Client: The target is a helix-turn-helix protein from Bacillaceae: MKIEFGRCLLREVLRRAGMKQIDLAERSSKTETQISDYINGRKYMSYRTAIEFSIIIGCHAEEFYDWEYQGFKKEE

The starting binder is a nanobody, numbered sequentially along its chain: QVQLVESGGGLVQAEGSLRLSCLVSGDALSINSVGWYRQAPGKQREFVARIFPDGVALYADSVRGRFTISKDNSKKTLYLQMGSLQPEDTAVYYCRLFPPSAYWGQGTQVTVSS

Folding the sequences together gives this model.
């Protein structure tokens, strides 16, 4: 069983939810710099961080990364 | 289960105004972010405005300064005051609740004639 993780989609998720990076930073435990690290692929979000962001933004945590599982892809 | 019911849409002349309402069942309005999206024919649904439980509002750039989102928790109603309306504002407007699994109303049509 293999999961292939692609690029971080947080920028697109925020745009669709009507939020900027600073709006997420002000409501989360993360700074704008840490959020930039996720967006630019310098760090992966922990499960806890993904859940926190998903609640603040109003989305599912699996939307934050482009991924594939044995020929299945998440649908946008 | 949560229910969202939009009303207040209609036909209006350019530069006119309209106020949309969304009735939200239970306590959901007071504890969740809520907002408005719209979908014009042949386009994807797009963000319009949202309001957090603490009252802070965010707007799409295309509507900033013309639209005002507000809520009245005692009436369980979300509002969108739309001013300076233009034909490009023509769309079905949807009320949305922001838990991870989003809840949507059925939409109300707004048509702006030139």
């Amino acid at each position: 069983m293999k999961i292939e993780f692609g690029r971080c989609l947080l920028r697109e998720v925020l745009r669709r939810a009507g939020m900027k990076q600073i709006d997420l930073a002000e409501r989360s435990s993360k700074t704008e710099t840490q959020i930039s690290d996720y967006i630019n692929g310098r760090k992966y979000m922990s499960y806890r961080t993904a859940i926190e962001f998903s609640i603040i933004i109003g989305c599912h945590a699996e939307e934050f990364y482009d991924w594939e599982y044995q020929g299945f892809k998440k649908e946008e | 289960q949560v229910q969202l019911v939009e009303s207040g849409g209609g036909l209006v002349q350019a530069e006119g105004s309209l106020r949309l309402s969304c009735l939200v069942s239970g306590d959901a309005l007071s504890i969740n972010s809520v907002g408005w999206y719209r979908q014009a024919p042949g386009k994807q649904r797009e963000f319009v405005a949202r309001i957090f439980p603490d009252g802070v509002a965010l707007y799409a750039d295309s509507v900033r300064g013309r639209f005002t989102i507000s809520k009245d928790n005692s009436k369980k109603t979300l509002y969108l005051q739309m001013g300076s309306l233009q034909p490009e504002d023509t769309a079905v407007y949807y009320c949305r609740l922001f838990p991870p699994s989003a809840y949507w109303g059925q939409g109300t049509q707004v048509t702006v004639s030139s």

Where does it sit?

Consultant: On a patch made of the target's helical residues R16, A17, D23, R27 and I57, with G18, M19, K20, G58 and H60 in the adjoining loops. The nanobody meets it with CDR2, CDR3 and part of its framework. None of these binders has been made or assayed, so all structures and binding effects are predictions.

Client: The binder's L58, in CDR2, rests against the target's M19 and D23. What does L58A do?

Consultant: It is predicted to weaken binding. Alanine only grazes the target's G18 and is probably too short to cover the surface that leucine reaches. The starting sequence remains the working design.

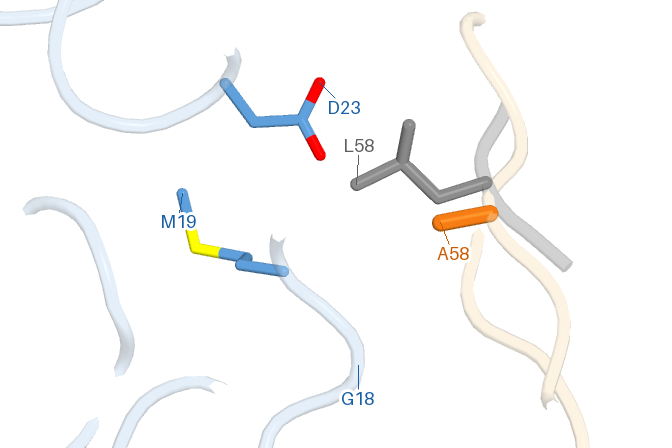
L58A near the target's G18, M19 and D23, with the old side chain gray, the new one orange and target residues blue. The close-ups each come from a single predicted structure, whose polar contacts are dashed; the description keeps to bonds found in a majority of the models.

Client: What about R50L, P100V and S101D together? R50, in CDR2, hydrogen-bonds to the target's backbone at A17 and I57 and leans on M19. In CDR3, the backbone of P100 bonds to the target's H60, which S101 just brushes.

Consultant: That variant comes out far behind in the prediction, with no reliable placement on the target. Losing arginine's hydrogen bonds may contribute, but the three mutations can't be separated here.

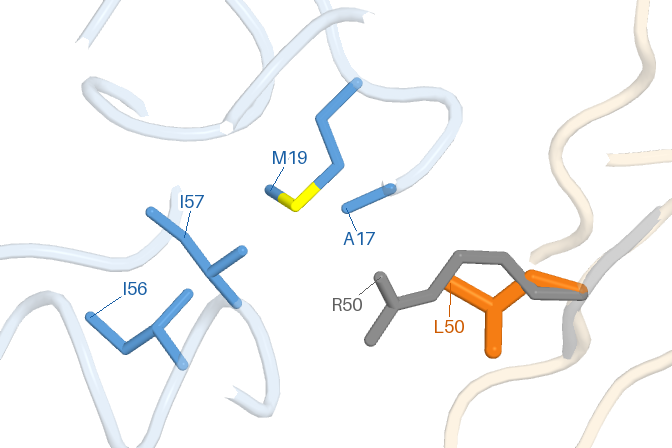
R50L overlaid on the earlier design's pose, with the target's A17, M19, I56 and I57.

Client: Suppose R50L is paired with L58N, changing two side chains that touch the target's M19.

Consultant: Predicted affinity is much lower, and the binding geometry is uncertain. In this setting, the new residues may not make up for arginine's backbone bonds and leucine's nonpolar contact.

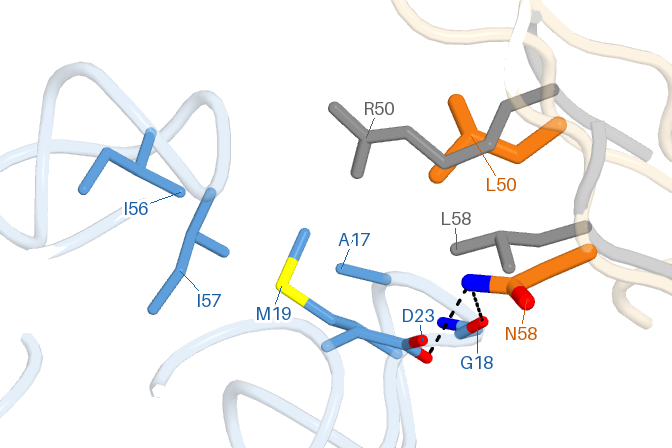
L58N and R50L among the target's A17, G18, M19, D23 and I57.

Client: And R50L with F98Y and P99T? Besides R50's backbone bonds, that involves CDR3, where F98 lies against the target's G58 and P99 skims G58 and C59.

Consultant: This is expected to reduce affinity sharply. No dependable complex emerges. R50L is common to all three combinations, which makes it a suspect, though each has other mutations too.

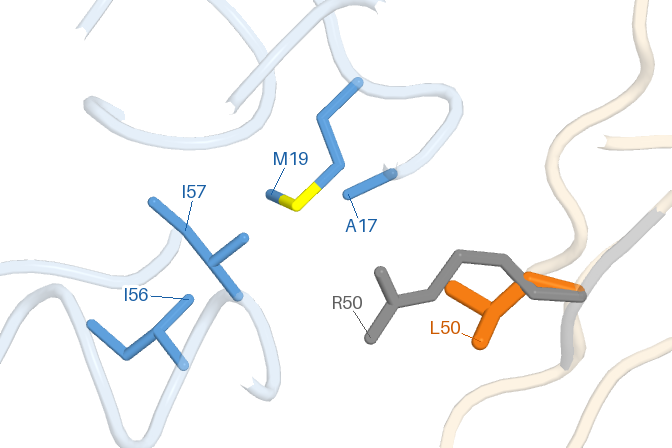
R50L superimposed on the earlier pose beside the target's A17, M19, I56 and I57.

Client: P100 bonds to the target's H60 through its backbone. How does P100G fare?

Consultant: It comes out behind in the prediction. Glycine loses that bond and only grazes the target's G58 and H60, although the binder's P99 now settles against G58. Proline's ring may help position the loop in a way that flexible glycine can't.

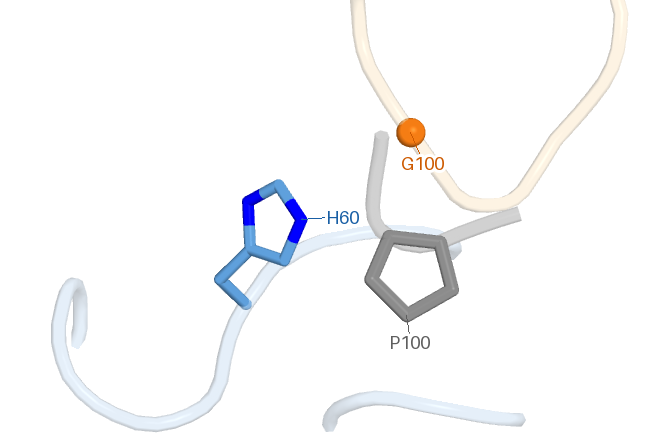
P100G beside the target's H60, with the old binder laid onto the new pose.

Client: F52, in CDR2, lies against the target's M19 and R27, and F98 against its G58. What happens with F52G and F98I?

Consultant: Binding is predicted to weaken greatly, and the nanobody has no clear position. Removing two aromatic rings plausibly costs packing surface in both loops, though either mutation could dominate.

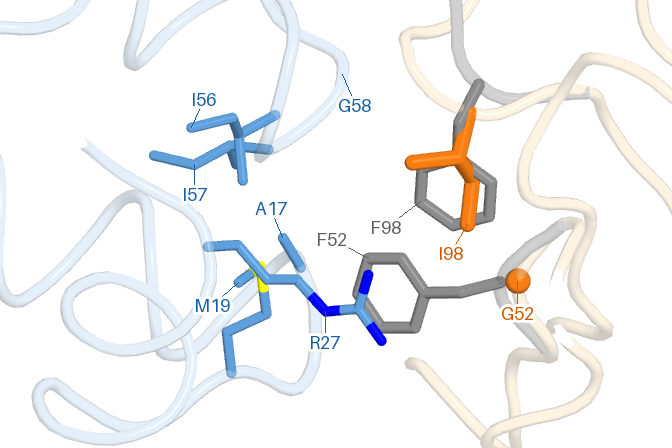
F98I and F52G overlaid on the earlier pose, with target residues including M19, R27 and G58.

Client: Take F52Y, R96M and P100V. F52 touches the target's M19 and R27, R96 in CDR3 hydrogen-bonds to its G58 backbone, and P100 bonds to its H60.

Consultant: The prediction puts this variant far behind. Its contacts can't be trusted, but methionine cannot donate arginine's side-chain hydrogen bond, which is one possible cause.

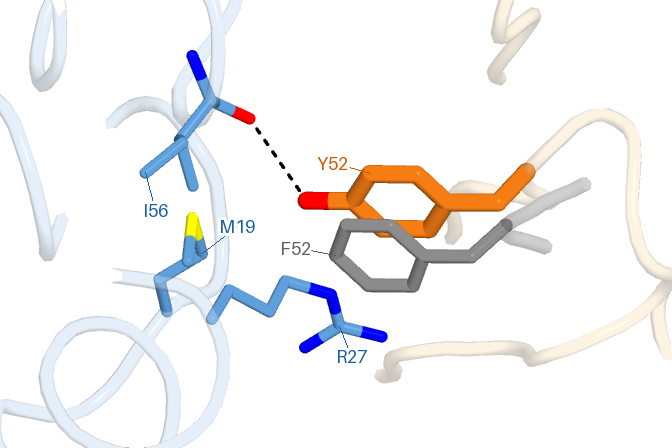
F52Y with the target's M19, R27 and I56.

Client: What does P100V do alone, at that backbone contact with the target's H60?

Consultant: Predicted affinity is lower. The placement is too uncertain for contacts to explain why, though valine, like glycine, lacks proline's constraint on the loop.

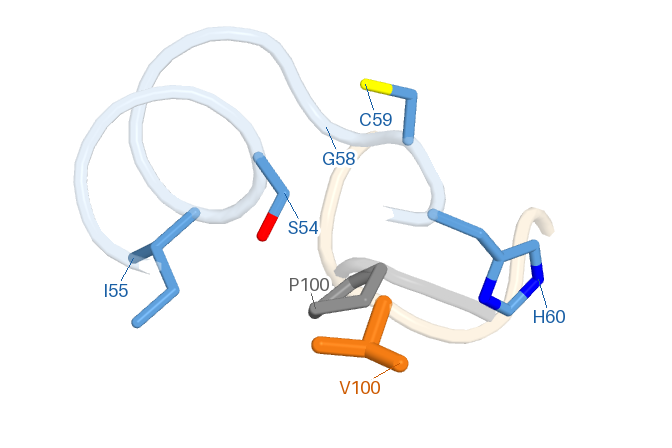
P100V near the target's S54, I55, G58, C59 and H60.

Client: How about just F98Y and P99T, where F98 meets the target's G58 and P99 lightly touches G58 and C59?

Consultant: The pair is predicted to strengthen binding and enters the working design. Y98 lies against the target's A17 and hydrogen-bonds to its backbone, T99 keeps proline's faint contacts, and P100 now presses on the target's H60. Tyrosine's hydroxyl is the likeliest source of the gain, though neither mutation is isolated. The earlier variant with this pair differs only by R50L, so that mutation is costly in this background.

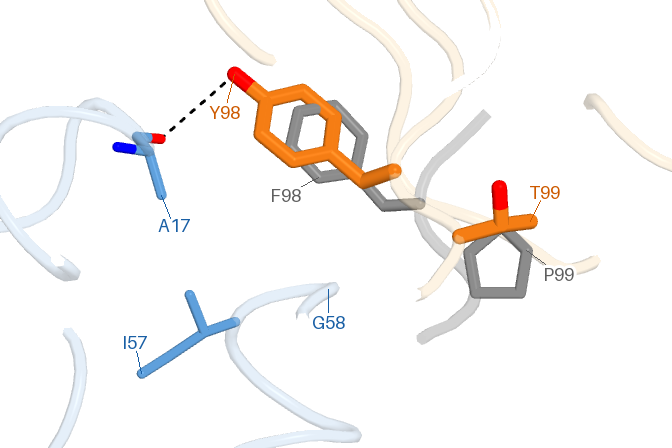
F98Y and P99T with the target's A17, I57 and G58.

Client: R50 now bonds to the target's backbone at A17, I56 and I57, and F52 still covers its M19 and R27. What of R50T with F52I?

Consultant: They are expected to reduce affinity greatly, leaving no convincing pose. Threonine probably can't span arginine's distance to the backbone, and isoleucine lacks the ring's broad face.

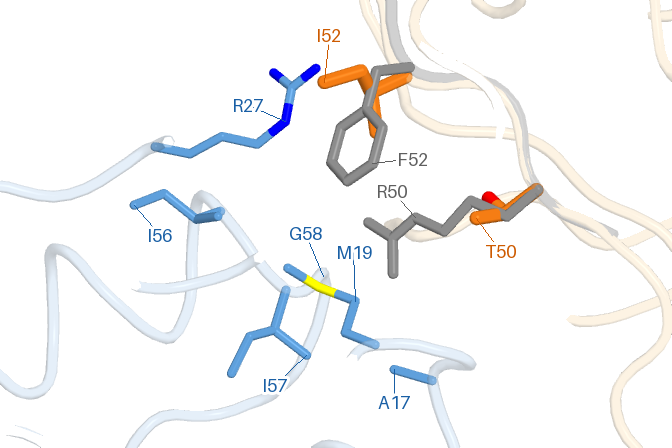
R50T and F52I laid onto the earlier pose, with the target's A17, M19, R27, I56 and I57.

Client: And L58N by itself, replacing the leucine against the target's M19 and D23?

Consultant: It falls far behind the working design in the prediction. No new contacts can be assigned with confidence. With R50 still present, a polar amide perhaps can't repay the lost packing.

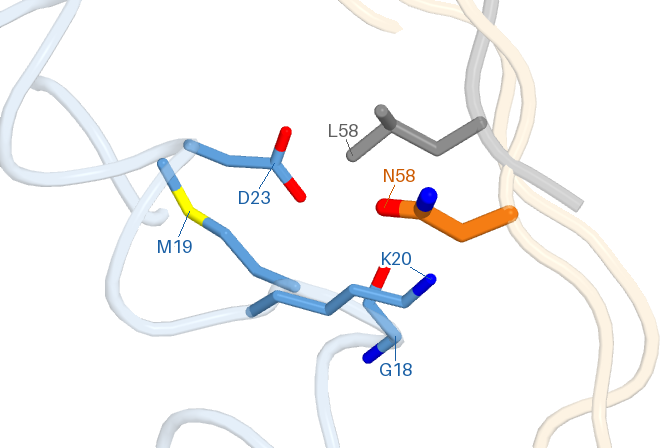
L58N beside the target's G18, M19, K20 and D23.

Client: In the working design, S101 hydrogen-bonds to the target's H60. What does S101D do?

Consultant: It is expected to enhance affinity, and it is carried forward. Aspartate bonds to the same histidine, so the contacts alone don't explain the gain. A charged carboxylate may simply be a better acceptor than serine's hydroxyl.

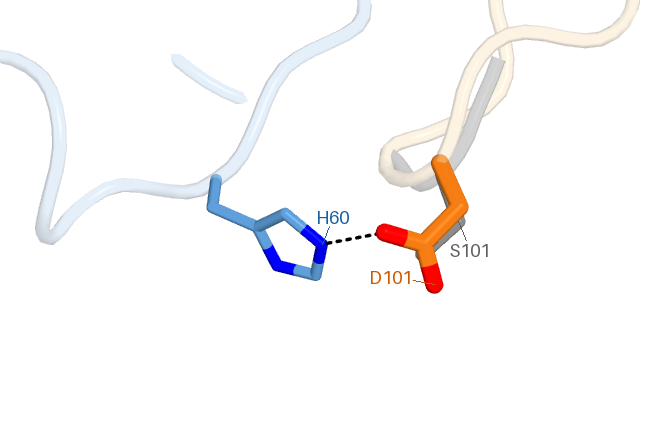
S101D next to the target's H60.

Client: How does R50F fare, given arginine's contact with the target's M19 and its bonds to the A17 and I57 backbone?

Consultant: Predicted affinity drops steeply, and the complex is poorly defined. A phenyl ring can't make those hydrogen bonds, and its rigid bulk may fit badly here.

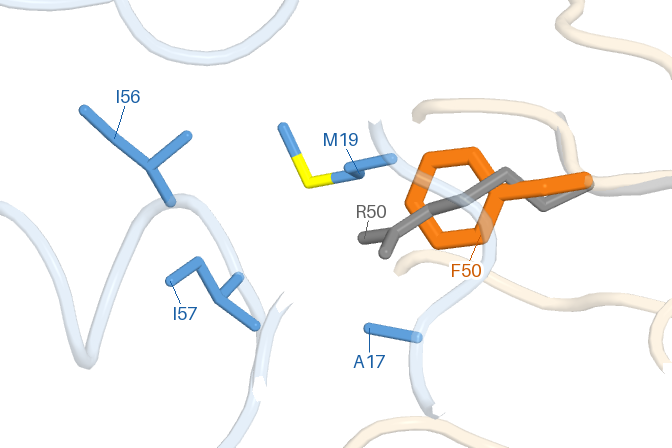
R50F overlaid on the earlier pose near the target's A17, M19, I56 and I57.

Client: Consider R50L, L58N and P100V together. R50 holds the target's A17 and I57 backbone, L58 covers its M19 and D23, and P100 rests on its H60.

Consultant: This variant comes out ahead in the prediction and becomes the working design. L50 nestles against the target's G18 and M19, N58 hydrogen-bonds to its G18 backbone and to D23, and V100 touches both I55 and H60. The binder's F47, F52 and Y98 also gain contact with the target's A17, D23 and M19, respectively.

Client: Yet each of those mutations appears in a variant that falls behind.

Consultant: Yes, so their effects seem to depend on one another. Replacing the long arginine may let the surfaces settle so that asparagine finds its partners, while L50 supplies nonpolar contact. That pair alone is far behind on the starting sequence, so the altered CDR3 probably matters too.

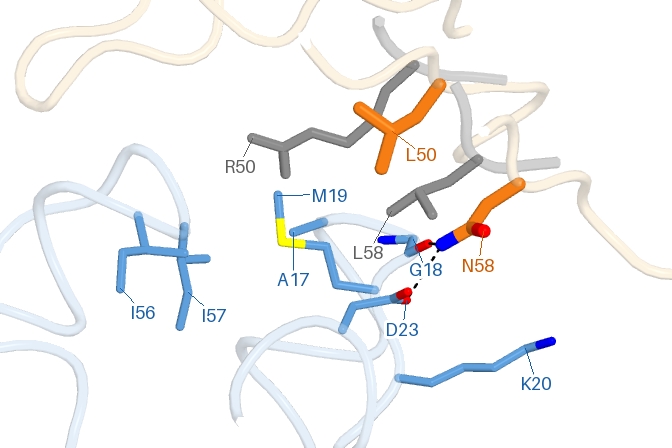
R50L and L58N with target residues including A17, G18, M19 and D23.

Client: Y98 now touches the target's A17 and M19 and bonds to the A17 backbone. What about Y98N?

Consultant: It is predicted to weaken binding severely, with no trustworthy pose. Asparagine can form hydrogen bonds, but it probably lacks the reach and packing surface that the ring provides.

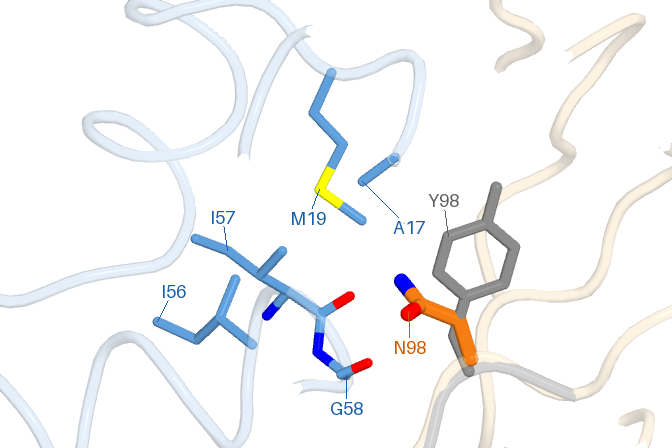
Y98N laid onto the earlier pose, with the target's A17, M19, I57 and G58.

Client: And D54Q, T99I and V100Q? The binder's D54, in CDR2, forms a salt bridge with the target's R27. T99 skims the target's G58 and C59, and V100 meets I55 and H60.

Consultant: Expected affinity is far lower. The arrangement is unresolved, but losing the charge opposite R27 and putting a polar group against I55 are both plausible costs.

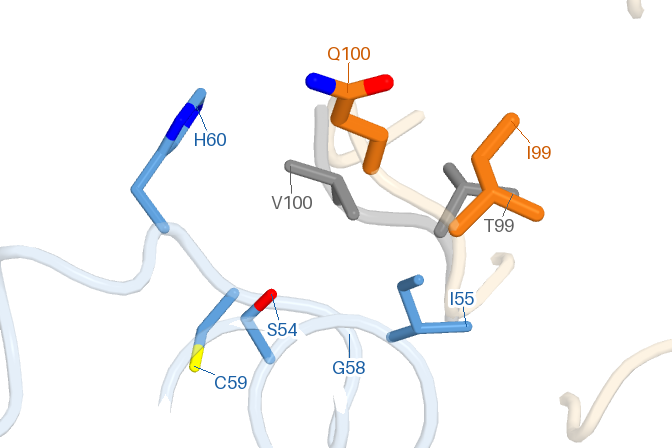
V100Q and T99I superimposed on the earlier pose near the target's I55, G58, C59 and H60.

Client: R96 hydrogen-bonds to the target's G58 backbone. What does R96L do on its own?

Consultant: It comes out far behind in the prediction and has no settled position on the target. Leucine's side chain is shorter and has no donor, which suggests that arginine's bond helps anchor CDR3. That also fits the earlier variant containing R96M.

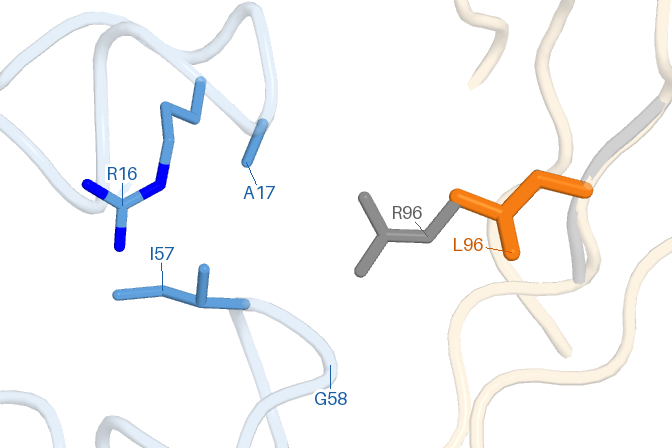
R96L overlaid on the earlier pose, with the target's R16, A17, I57 and G58.

Client: L50 sits against the target's G18 and M19. How about L50Y?

Consultant: A large loss of affinity is predicted. Tyrosine keeps those contacts and even adds a hydrogen bond to the target's D23, but the binder's Y98 loses contact with M19. The larger ring may disturb neighboring packing by more than the new bond is worth.

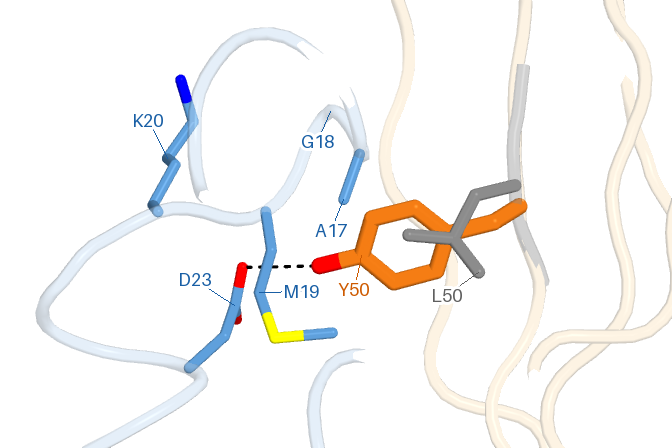
L50Y among the target's A17, G18, M19, K20 and D23.

Client: What about F52W, D54F and D101S? F52 lies across the target's M19, D23 and R27, D54 pairs with that R27, and D101 bonds to the target's H60.

Consultant: Together they are predicted to weaken binding greatly, and no reliable pose remains. D54F removes the salt bridge, D101S undoes an earlier gain, and tryptophan may crowd the site. Their separate shares are unknown.

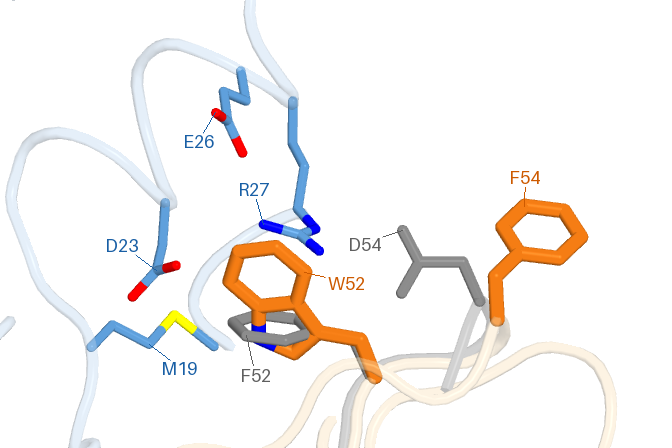
F52W and D54F laid onto the earlier pose beside the target's M19, D23, E26 and R27.

Client: Which design is best overall?

Consultant: The working design carrying R50L, L58N, F98Y, P99T, P100V and S101D. Its predicted affinity is far higher than that of the start, and its interface is modelled with confidence. Its sequence is: QVQLVESGGGLVQAEGSLRLSCLVSGDALSINSVGWYRQAPGKQREFVALIFPDGVANYADSVRGRFTISKDNSKKTLYLQMGSLQPEDTAVYYCRLYTVDAYWGQGTQVTVSS

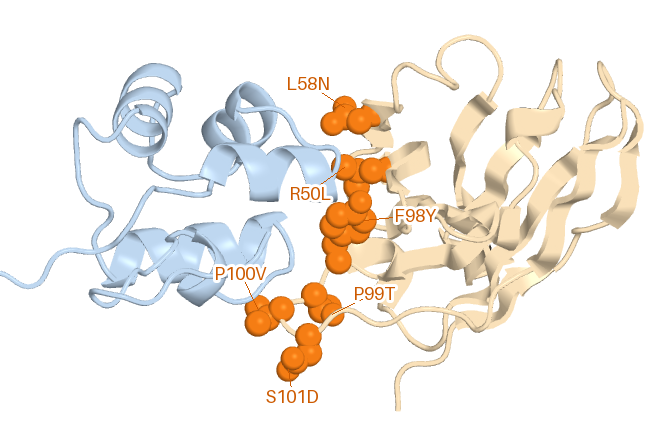
The whole final complex, with the target pale blue, the binder pale orange and the side chains that differ from the start as orange spheres.

Client: So what does this target want from a binder?

Consultant: The predictions favor nonpolar packing around the target's M19, surrounded by hydrogen bonds to its exposed backbone. The binder's L50, F52 and Y98 supply the packing. Donors of suitable length supply the bonds: Y98 to the target's A17, N58 to its G18, and R96 to its G58. At the edges, the favored design has acidic side chains, D54 facing the target's R27 and D101 facing H60, with a small nonpolar V100 against I55 and H60. The framework's Y37 and F47 meet the target's R16 to G18 stretch, but no variant changes them, and F52 and D54 change only alongside other positions.

The predictions disfavor shorter side chains at binder positions 96 and 98, aromatic rings at 50, alanine at 58 and glycine at 100. They favor L50, N58 and V100 as a set, on a CDR3 that already has Y98, T99 and D101, so a mutation that falls behind in one setting can be worth revisiting once the rest of the interface changes.